The binder covered a patch of TsaE, a tRNA threonylcarbamoyladenosine biosynthesis protein, made up of an exposed strand, the loops beside it and some nearby acidic and hydrophobic helical turns.

Target sequence: MYSQNEATLVAIGEKLGRVLQPNQVLVLSGELGAGKTTFTKGLALGLDIKQMIKSPTYTIVREYEGRLPLYHLDVYRIGDDPDSIDLDDFLYGNGVTVIEWGDLLDSSLLDDYLFIRIEKEENGRRLTFQPHGPKSERLAEEVQYD

Starting minibinder sequence: GNREKERLAERIMDLGDEIRANGGKVYIYVKAVPTVVIRLSDKRRSYEHSFKIYDDPSAEDMRRIVRILERFLREIRQ

In silico complex, binder last:
């Protein structure tokens, strides 16, 4: 999937956000400045979140309220150290978990997740959707079929 | 302003790194009912600090986080 600008990246995020279900997990991968936070702003629109989405940075987790809770995690500083985060609080919290830099996590910590890679290209961004598990497979199909 | 909050964010991240390098764990969580929760632990002790904020942590709130982390780091180094 291809995005030409920031507005299109937000729109793709919003489309996905409108179909998100409780306990779905998204792993965002991409270089700094690739658009992970911009995409998450789109997700927040689809979740009817009224708060401004900010990069988690020094806070490992930020929680937002919408039609579902959004747990926005950034694991860059802690990598794959499971002792620094109790992921179960978020994975089973009946909201949606979005993990920036989640490709740094040991994949055995995640059961069912949609891996989303955002890569810079000449005139835009390439988004690659790779589902891992049956809930994520259904989610990827919904994004593909409108 | 923004420069102070940027410096404070960097300081908080550096303190977190130092705490982890000394065998500690640090967990900072901003809840939707706007509250900062900080969990700190190592092999011997575990602390939780929480305080209310107005939407997003202010520079004053971030200075409080810095003080909490600095105190814990001093404790676990000794």
């Amino acid at each position: 999937m291809y995005s030409q600008n920031e507005a299109t990246l937000v729109a793709i995020g919003e489309k996905l956000g409108r179909v998100l279900q409780p306990n779905q997990v998204l792993v965002l991968s991409g270089e700094l400045g690739a658009g992970k936070t911009t995409f998450t702003k789109g997700l927040a629109l689809g979740l009817d979140i009224k708060q401004m989405i900010k990069s988690p940075t020094y806070t490992i987790v930020r929680e937002y309220e919408g039609r579902l809770p959004l747990y926005h995690l950034d694991v860059y500083r802690i990598g794959d150290d499971p002792d620094s985060i109790d992921l179960d609080d978020f994975l089973y919290g009946n909201g949606v978990t979005v993990i920036e830099w989640g490709d740094l996590l040991d994949s055995s910590l995640l059961d069912d997740y949609l891996f989303i890679r955002i890569e810079k290209e000449e005139n835009g961004r390439r988004l690659t959707f790779q589902p891992h598990g049956p809930k994520s497979e259904r989610l990827a199909e919904e994004v593909q079929y409108d | 302003g923004n420069r102070e909050k940027e410096r404070l964010a960097e300081r908080i991240m550096d303190l977190g790194d130092e705490i982890r390098a000394n065998g500690g764990k640090v967990y900072i969580y901003v809840k939707a009912v706007p509250t900062v929760v900080i969990r700190l632990s190592d092999k011997r002790r575990s602390y939780e600090h929480s305080f209310k904020i107005y939407d997003d942590p202010s520079a004053e709130d971030m200075r409080r986080i810095v003080r909490i982390l600095e105190r814990f780091l001093r404790e676990i180094r000794q």

The binder's first strand paired with the target backbone from I60 to E63. Its helices gathered around target Y58, while binder D17 formed a salt bridge with target R77, and binder D56 with target K54 and R62. All structures and outcomes here were computed, so they are plausible predictions that no measurement has checked.

## Trial 1: D55E

The binder replacement D55E ranked about level with the start. This loop aspartate had only grazed target R62, and glutamate found no lasting partner, so little was at stake.

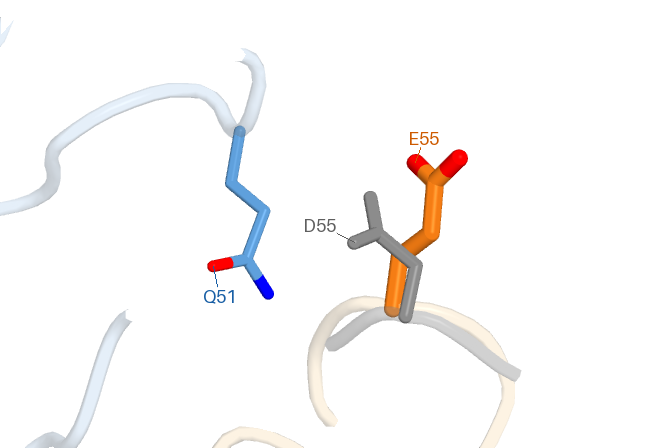
D55E near target Q51, with the old side chain gray, the new one orange and the target blue. Each close-up shows one of several predicted models, with close polar atoms joined by dashes; the text counts only contacts that most of the models share.

## Trial 2: D56I

Next door, D56I ranked far worse than the start. The aspartate had bridged target K54 and R62, and with isoleucine the binder could not be placed reliably. That basic pair probably needed a negative partner.

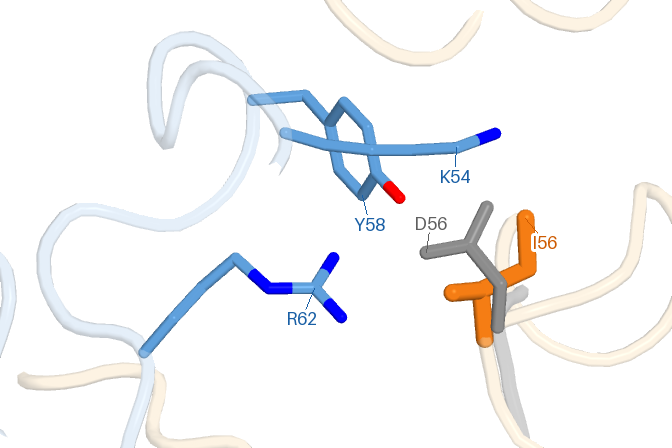
D56I with target K54, Y58 and R62.

## Trial 3: Y27Q and Y29A

Together, Y27Q and Y29A left the ranking essentially unchanged. Both strand tyrosines had rested on target V61 and F90. Glutamine instead met target I60 and I85 and hydrogen-bonded to the D86 backbone. Alanine lost the hydrogen bond to target E63, but binder K31 gained a salt bridge there, perhaps compensating.

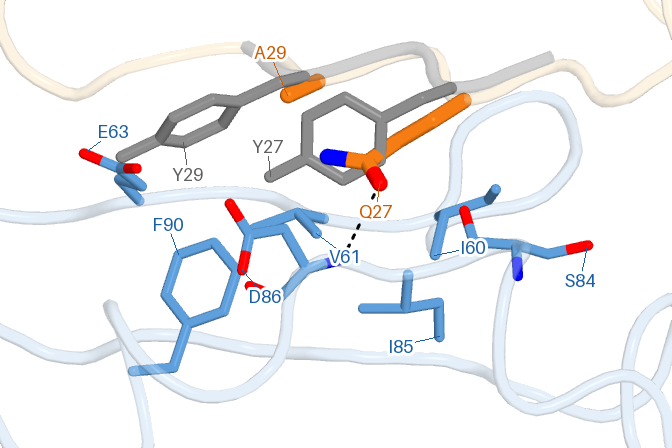
Y27Q and Y29A with target I60, V61, E63, D86 and F90.

## Trial 4: K25A and Y29W

K25A with Y29W was predicted to bind better than the start and became the best design so far. Alanine still lay against target D83, and tryptophan kept tyrosine's contacts with target V61 and F90 and its hydrogen bond to E63. Binder R39 gained a salt bridge to target D89. That bridge or the broader ring may have helped, but neither replacement was tried alone.

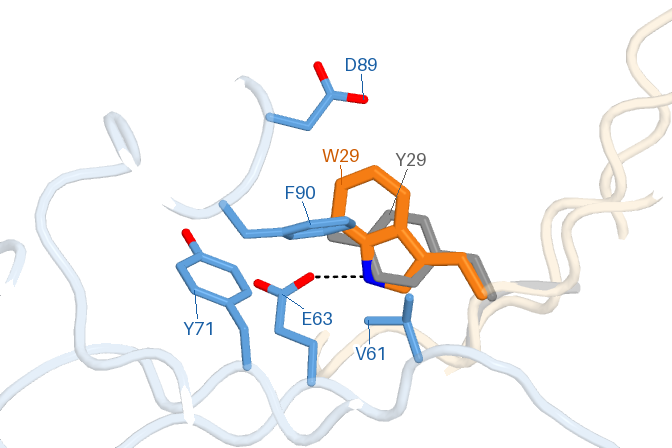
Y29W with target V61, E63, D89 and F90.

## Trial 5: W29N

W29N made no appreciable difference against this new best, so tryptophan stayed. Asparagine still touched target V61 and hydrogen-bonded to E63. The contact with target F90 and binder R39's salt bridge disappeared, possibly offset by a bridge from binder K31 to target E63.

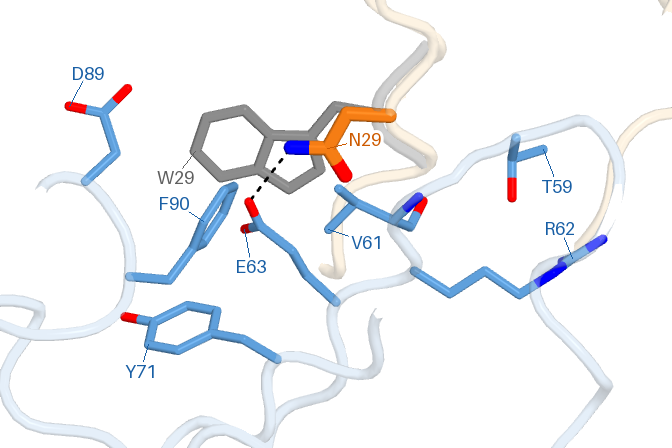
W29N with target V61, E63 and F90.

## Trial 6: A32S

A32S ranked alongside the best design so far and was not kept. Just beyond the binder's first strand, alanine had touched target E63, Y64 and E65. Serine exchanged the E65 contact for a hydrogen bond to E63, apparently an even trade.

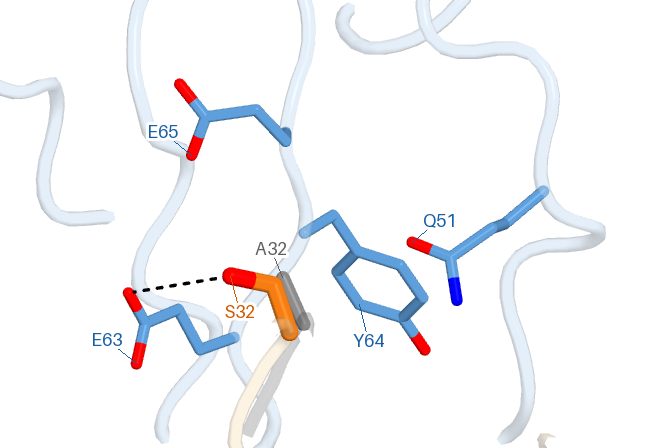
A32S with target E63, Y64 and E65.

## Trial 7: K31Y and R39Y

The pair K31Y and R39Y ranked far worse. Lysine had only brushed target E63, whereas arginine, on the second strand, had paired with target D89. Tyrosine cannot supply that charge, but no dependable pose emerged and either replacement could have been responsible.

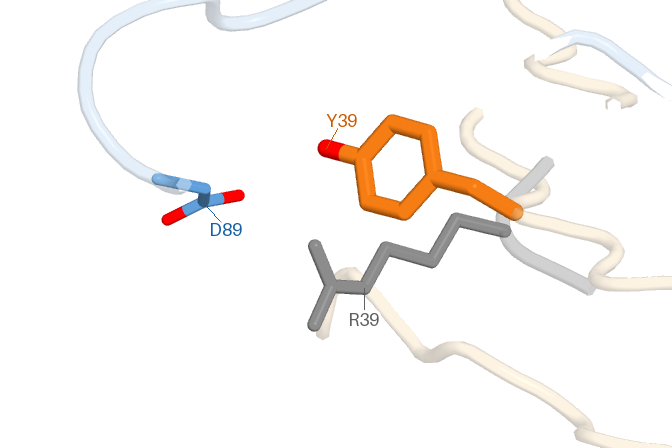
R39Y near target D89, with the variant laid onto the earlier design's pose.

## Trial 8: A9G and D17Y

With A9G and D17Y, predicted binding was far worse. These first-helix positions had supported target Y58 and bridged target R77, respectively, and the variant's placement was uncertain. Glycine may have loosened the helix, and tyrosine removed a complementary charge, but their effects could not be separated.

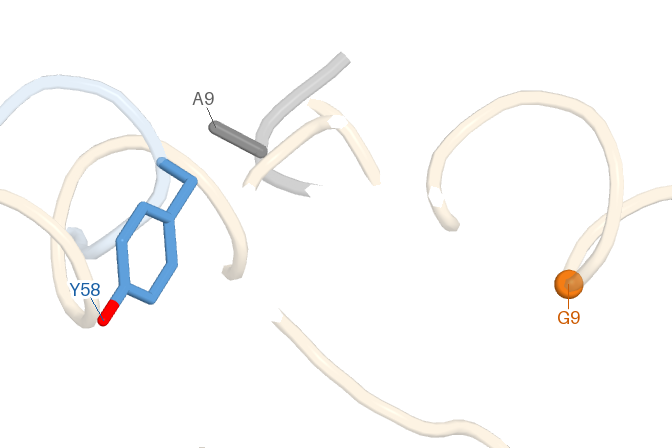
A9G near target Y58, with the variant overlaid on the earlier design's pose.

## Trial 9: I28V

I28V ranked far better and was carried forward. Valine, like isoleucine, sat against target T59 and made backbone hydrogen bonds with I60 and V61. Binder Y27 gained contact with target I60, while binder A25 left target D83. A smaller side chain that still favors strands may have let the two edges settle together, though the contacts hardly explain so large a gain.

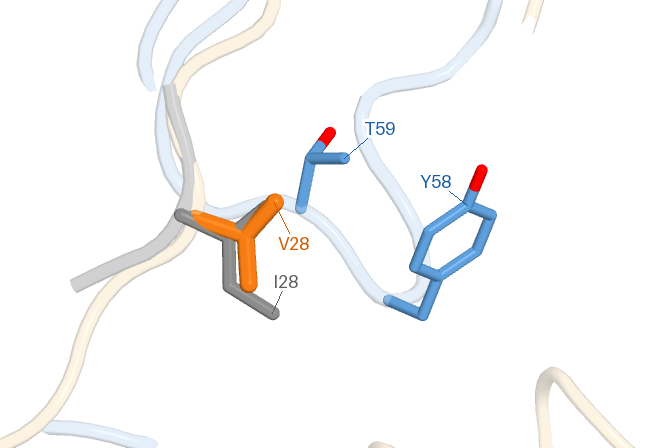
I28V with target Y58 and T59.

## Trial 10: Y27L

Y27L was predicted to bind about as well as the new best, and tyrosine stayed. Leucine preserved the contacts with target I60, V61 and I85 and added F90, suggesting that this hydrophobic patch did not require a ring.

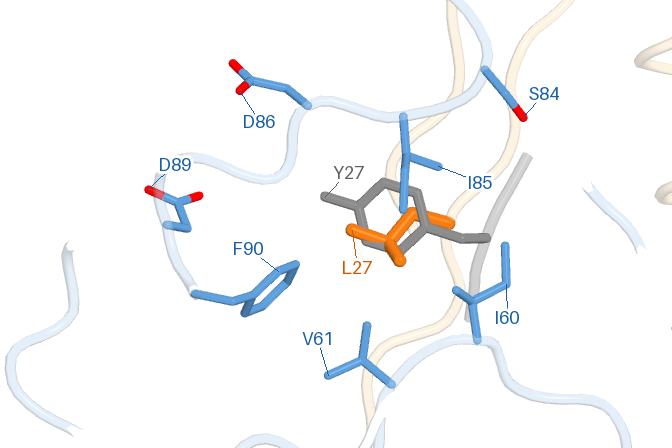
Y27L with target I60, V61, I85 and F90.

## Trial 11: M13F and Y27A

Combining M13F with Y27A gave a far worse ranking. In the first helix, phenylalanine kept methionine's contacts with target Y58 and R77 and added T57. Alanine scarcely reached target I60 and I85, and binder V28 lost its backbone bond to target V61. The uncovered patch seems a likely cause, though phenylalanine's bulk may have contributed.

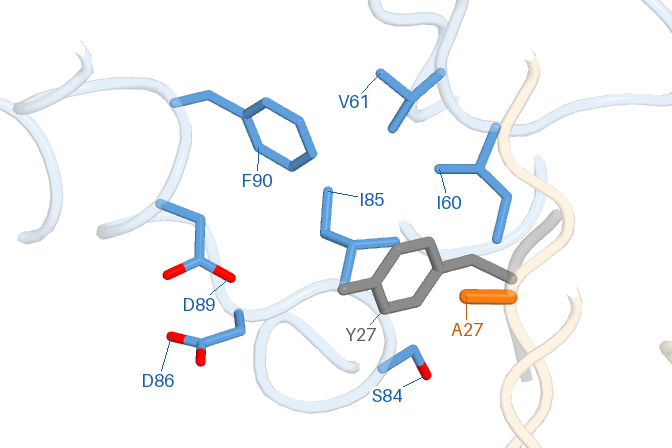
Y27A with target I60, V61, S84 and I85.

## Trial 12: Y27L and V30I

Y27L plus V30I ranked about the same as the best design so far, and neither was kept. Leucine again reached target F90. Isoleucine retained valine's packing against target T59 and backbone bonds to V61 and E63, adding an R62 contact without evident benefit.

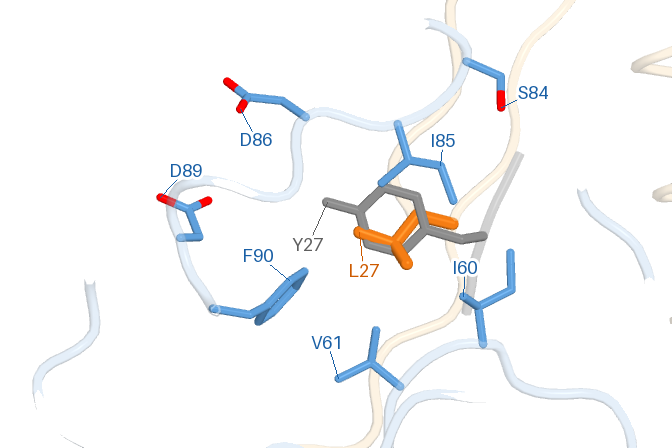
Y27L among target I60, V61, I85 and F90.

## Trial 13: M62I

M62I was predicted to bind worse. Methionine had reached from the second helix to target Y58, which isoleucine only skimmed, and binder D56 stopped packing against target K54. The branched side chain was probably too short.

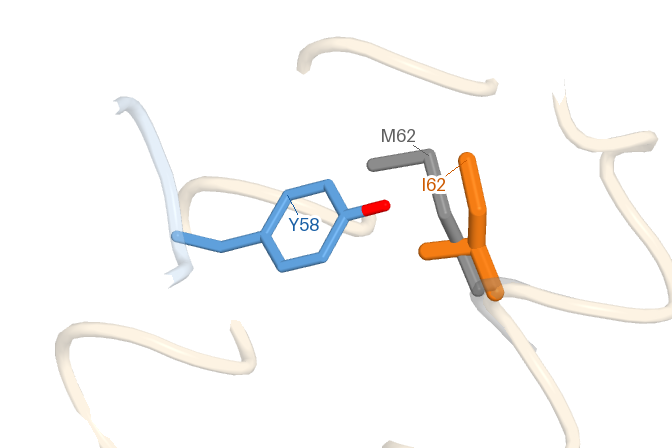
M62I beside target Y58.

## Trial 14: I12L and Y27T

The variant carrying I12L and Y27T ranked worse. Leucine maintained the first helix's contact with target Y58. Threonine hydrogen-bonded to the target S84 backbone but gave up I60, V61 and I85. That lost packing is the more visible explanation, although it was not isolated.

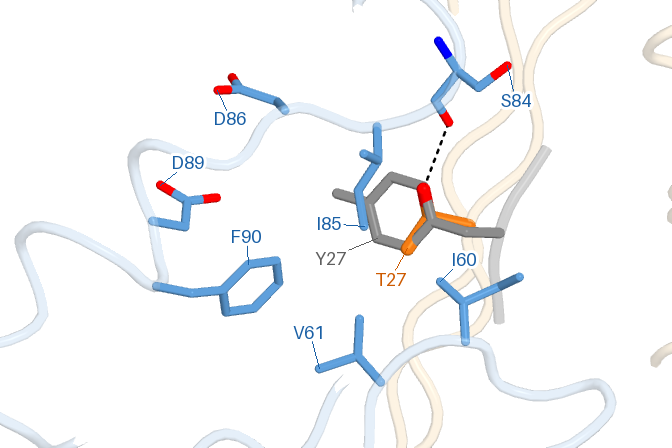
Y27T with target I60, V61, S84 and I85.

## Trial 15: R20M and P57A

R20M and P57A together ranked far worse. The first-helix arginine had lain against target I78, whereas methionine merely grazed R77. Loop position 57 stayed at the fringe of target Y58, and binder R39 lost its bridge to target D89. Lost contacts, a loop made floppier without proline, or both could account for this.

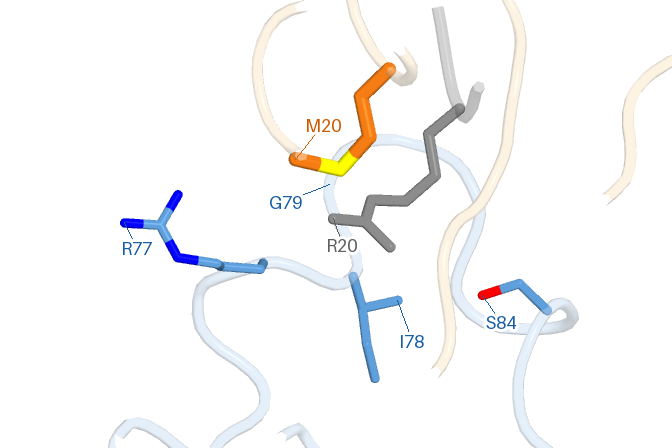
R20M with target R77 and I78.

## Trial 16: V33D

V33D ranked better and became the best design so far. Neither side chain at this loop position made lasting contact with the target. Elsewhere, target D86 gained a hydrogen bond from binder Y27 and a salt bridge from binder R39, while binder A32 lost a backbone bond to target E63. The benefit was presumably indirect.

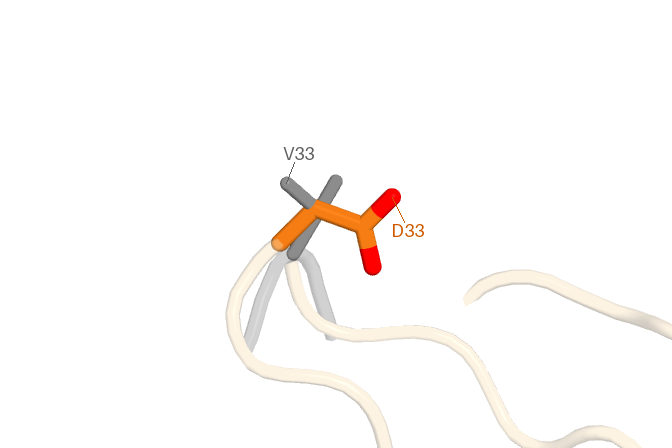
V33D, with no target residue close enough to be drawn.

## Trial 17: Y27H

Against that design, Y27H was predicted to bind far worse. Histidine kept target I60 and I85 and hydrogen-bonded to S84, but lost V61, F90 and the bond to D86. Binder V28 also lost its backbone bond to target V61, so the smaller, polar ring may have unsettled the strand pairing.

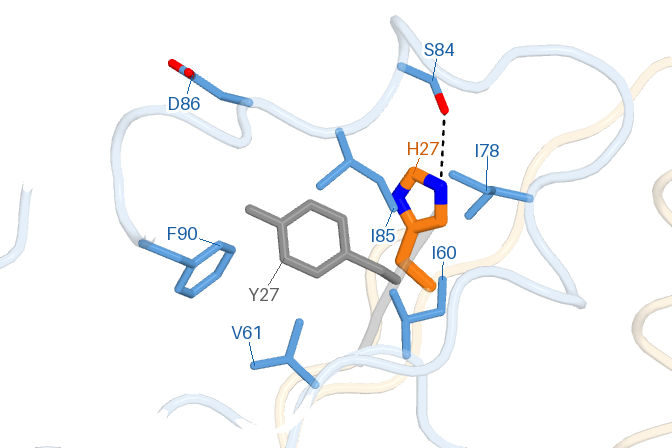
Y27H with target I60, V61, S84, D86 and F90.

## Trial 18: W29R

A far worse ranking followed W29R. Arginine still touched target V61 and F90 and turned the hydrogen bond with E63 into a salt bridge, so its own contacts explain little. Binder Y27 lost its hold on target D86, hinting that the long, charged side chain disturbed its neighbors.

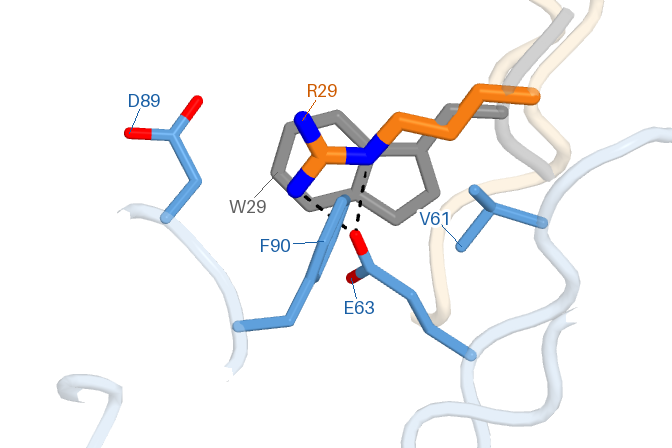
W29R with target V61, E63 and F90.

## Trial 19: V30K

V30K ranked far worse than the best design so far. The backbone bonds to target V61 and E63 survived, but lysine lay against R62 instead of T59, and binder Y27 lost packing with target D86 and F90. Positive charge beside a target arginine, with the loss of a strand-favoring valine, was the likely cost.

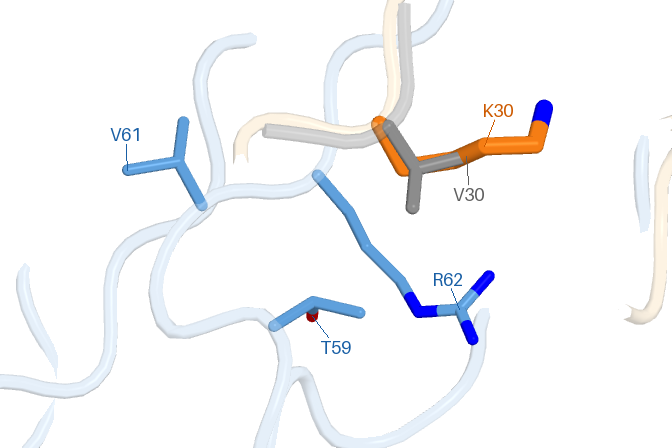
V30K with target T59, V61 and R62.

## What the predictions favor

The best design overall carried K25A, I28V, Y29W and V33D. It ranked far better than the start, with a confidently predicted interface.

Final sequence: GNREKERLAERIMDLGDEIRANGGAVYVWVKADPTVVIRLSDKRRSYEHSFKIYDDPSAEDMRRIVRILERFLREIRQ

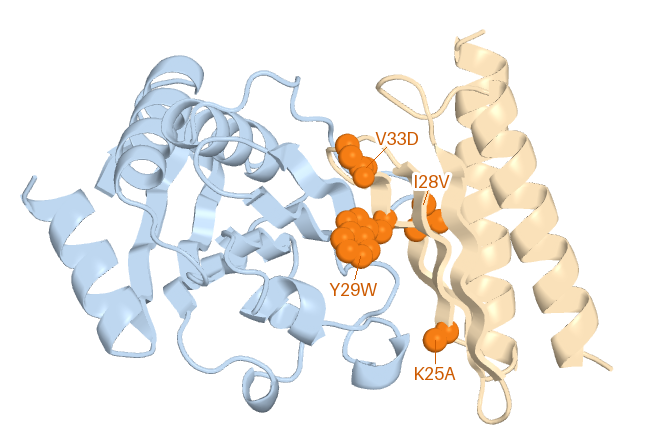
The final complex, with the target pale blue, the binder pale orange and side chains that differ from the start as orange spheres.

The predictions favor a binder strand paired with target V61 and E63, with compact, branched hydrophobic side chains against target T59: valine at 28, and valine or isoleucine at 30. Binder position 27 suits tyrosine or leucine over target I60, V61, I85 and F90, although glutamine was tolerated alongside Y29A. Position 29 accepts tryptophan or asparagine, both hydrogen-bonding to target E63. Off the interface, aspartate is favored over valine at 33.

Around the strand, the predictions favor keeping binder A9, I12, M13 and the long M62 against target Y58, and binder R20 against target I78. Charges are best kept complementary, most clearly binder D56 with target K54 and R62, and less certainly binder D17 with target R77 and binder R39 with target D86 and D89. The binder replacements to avoid are histidine at 27, arginine at 29, lysine at 30, isoleucine at 56 or 62 and, on the evidence of paired changes only, alanine or threonine at 27.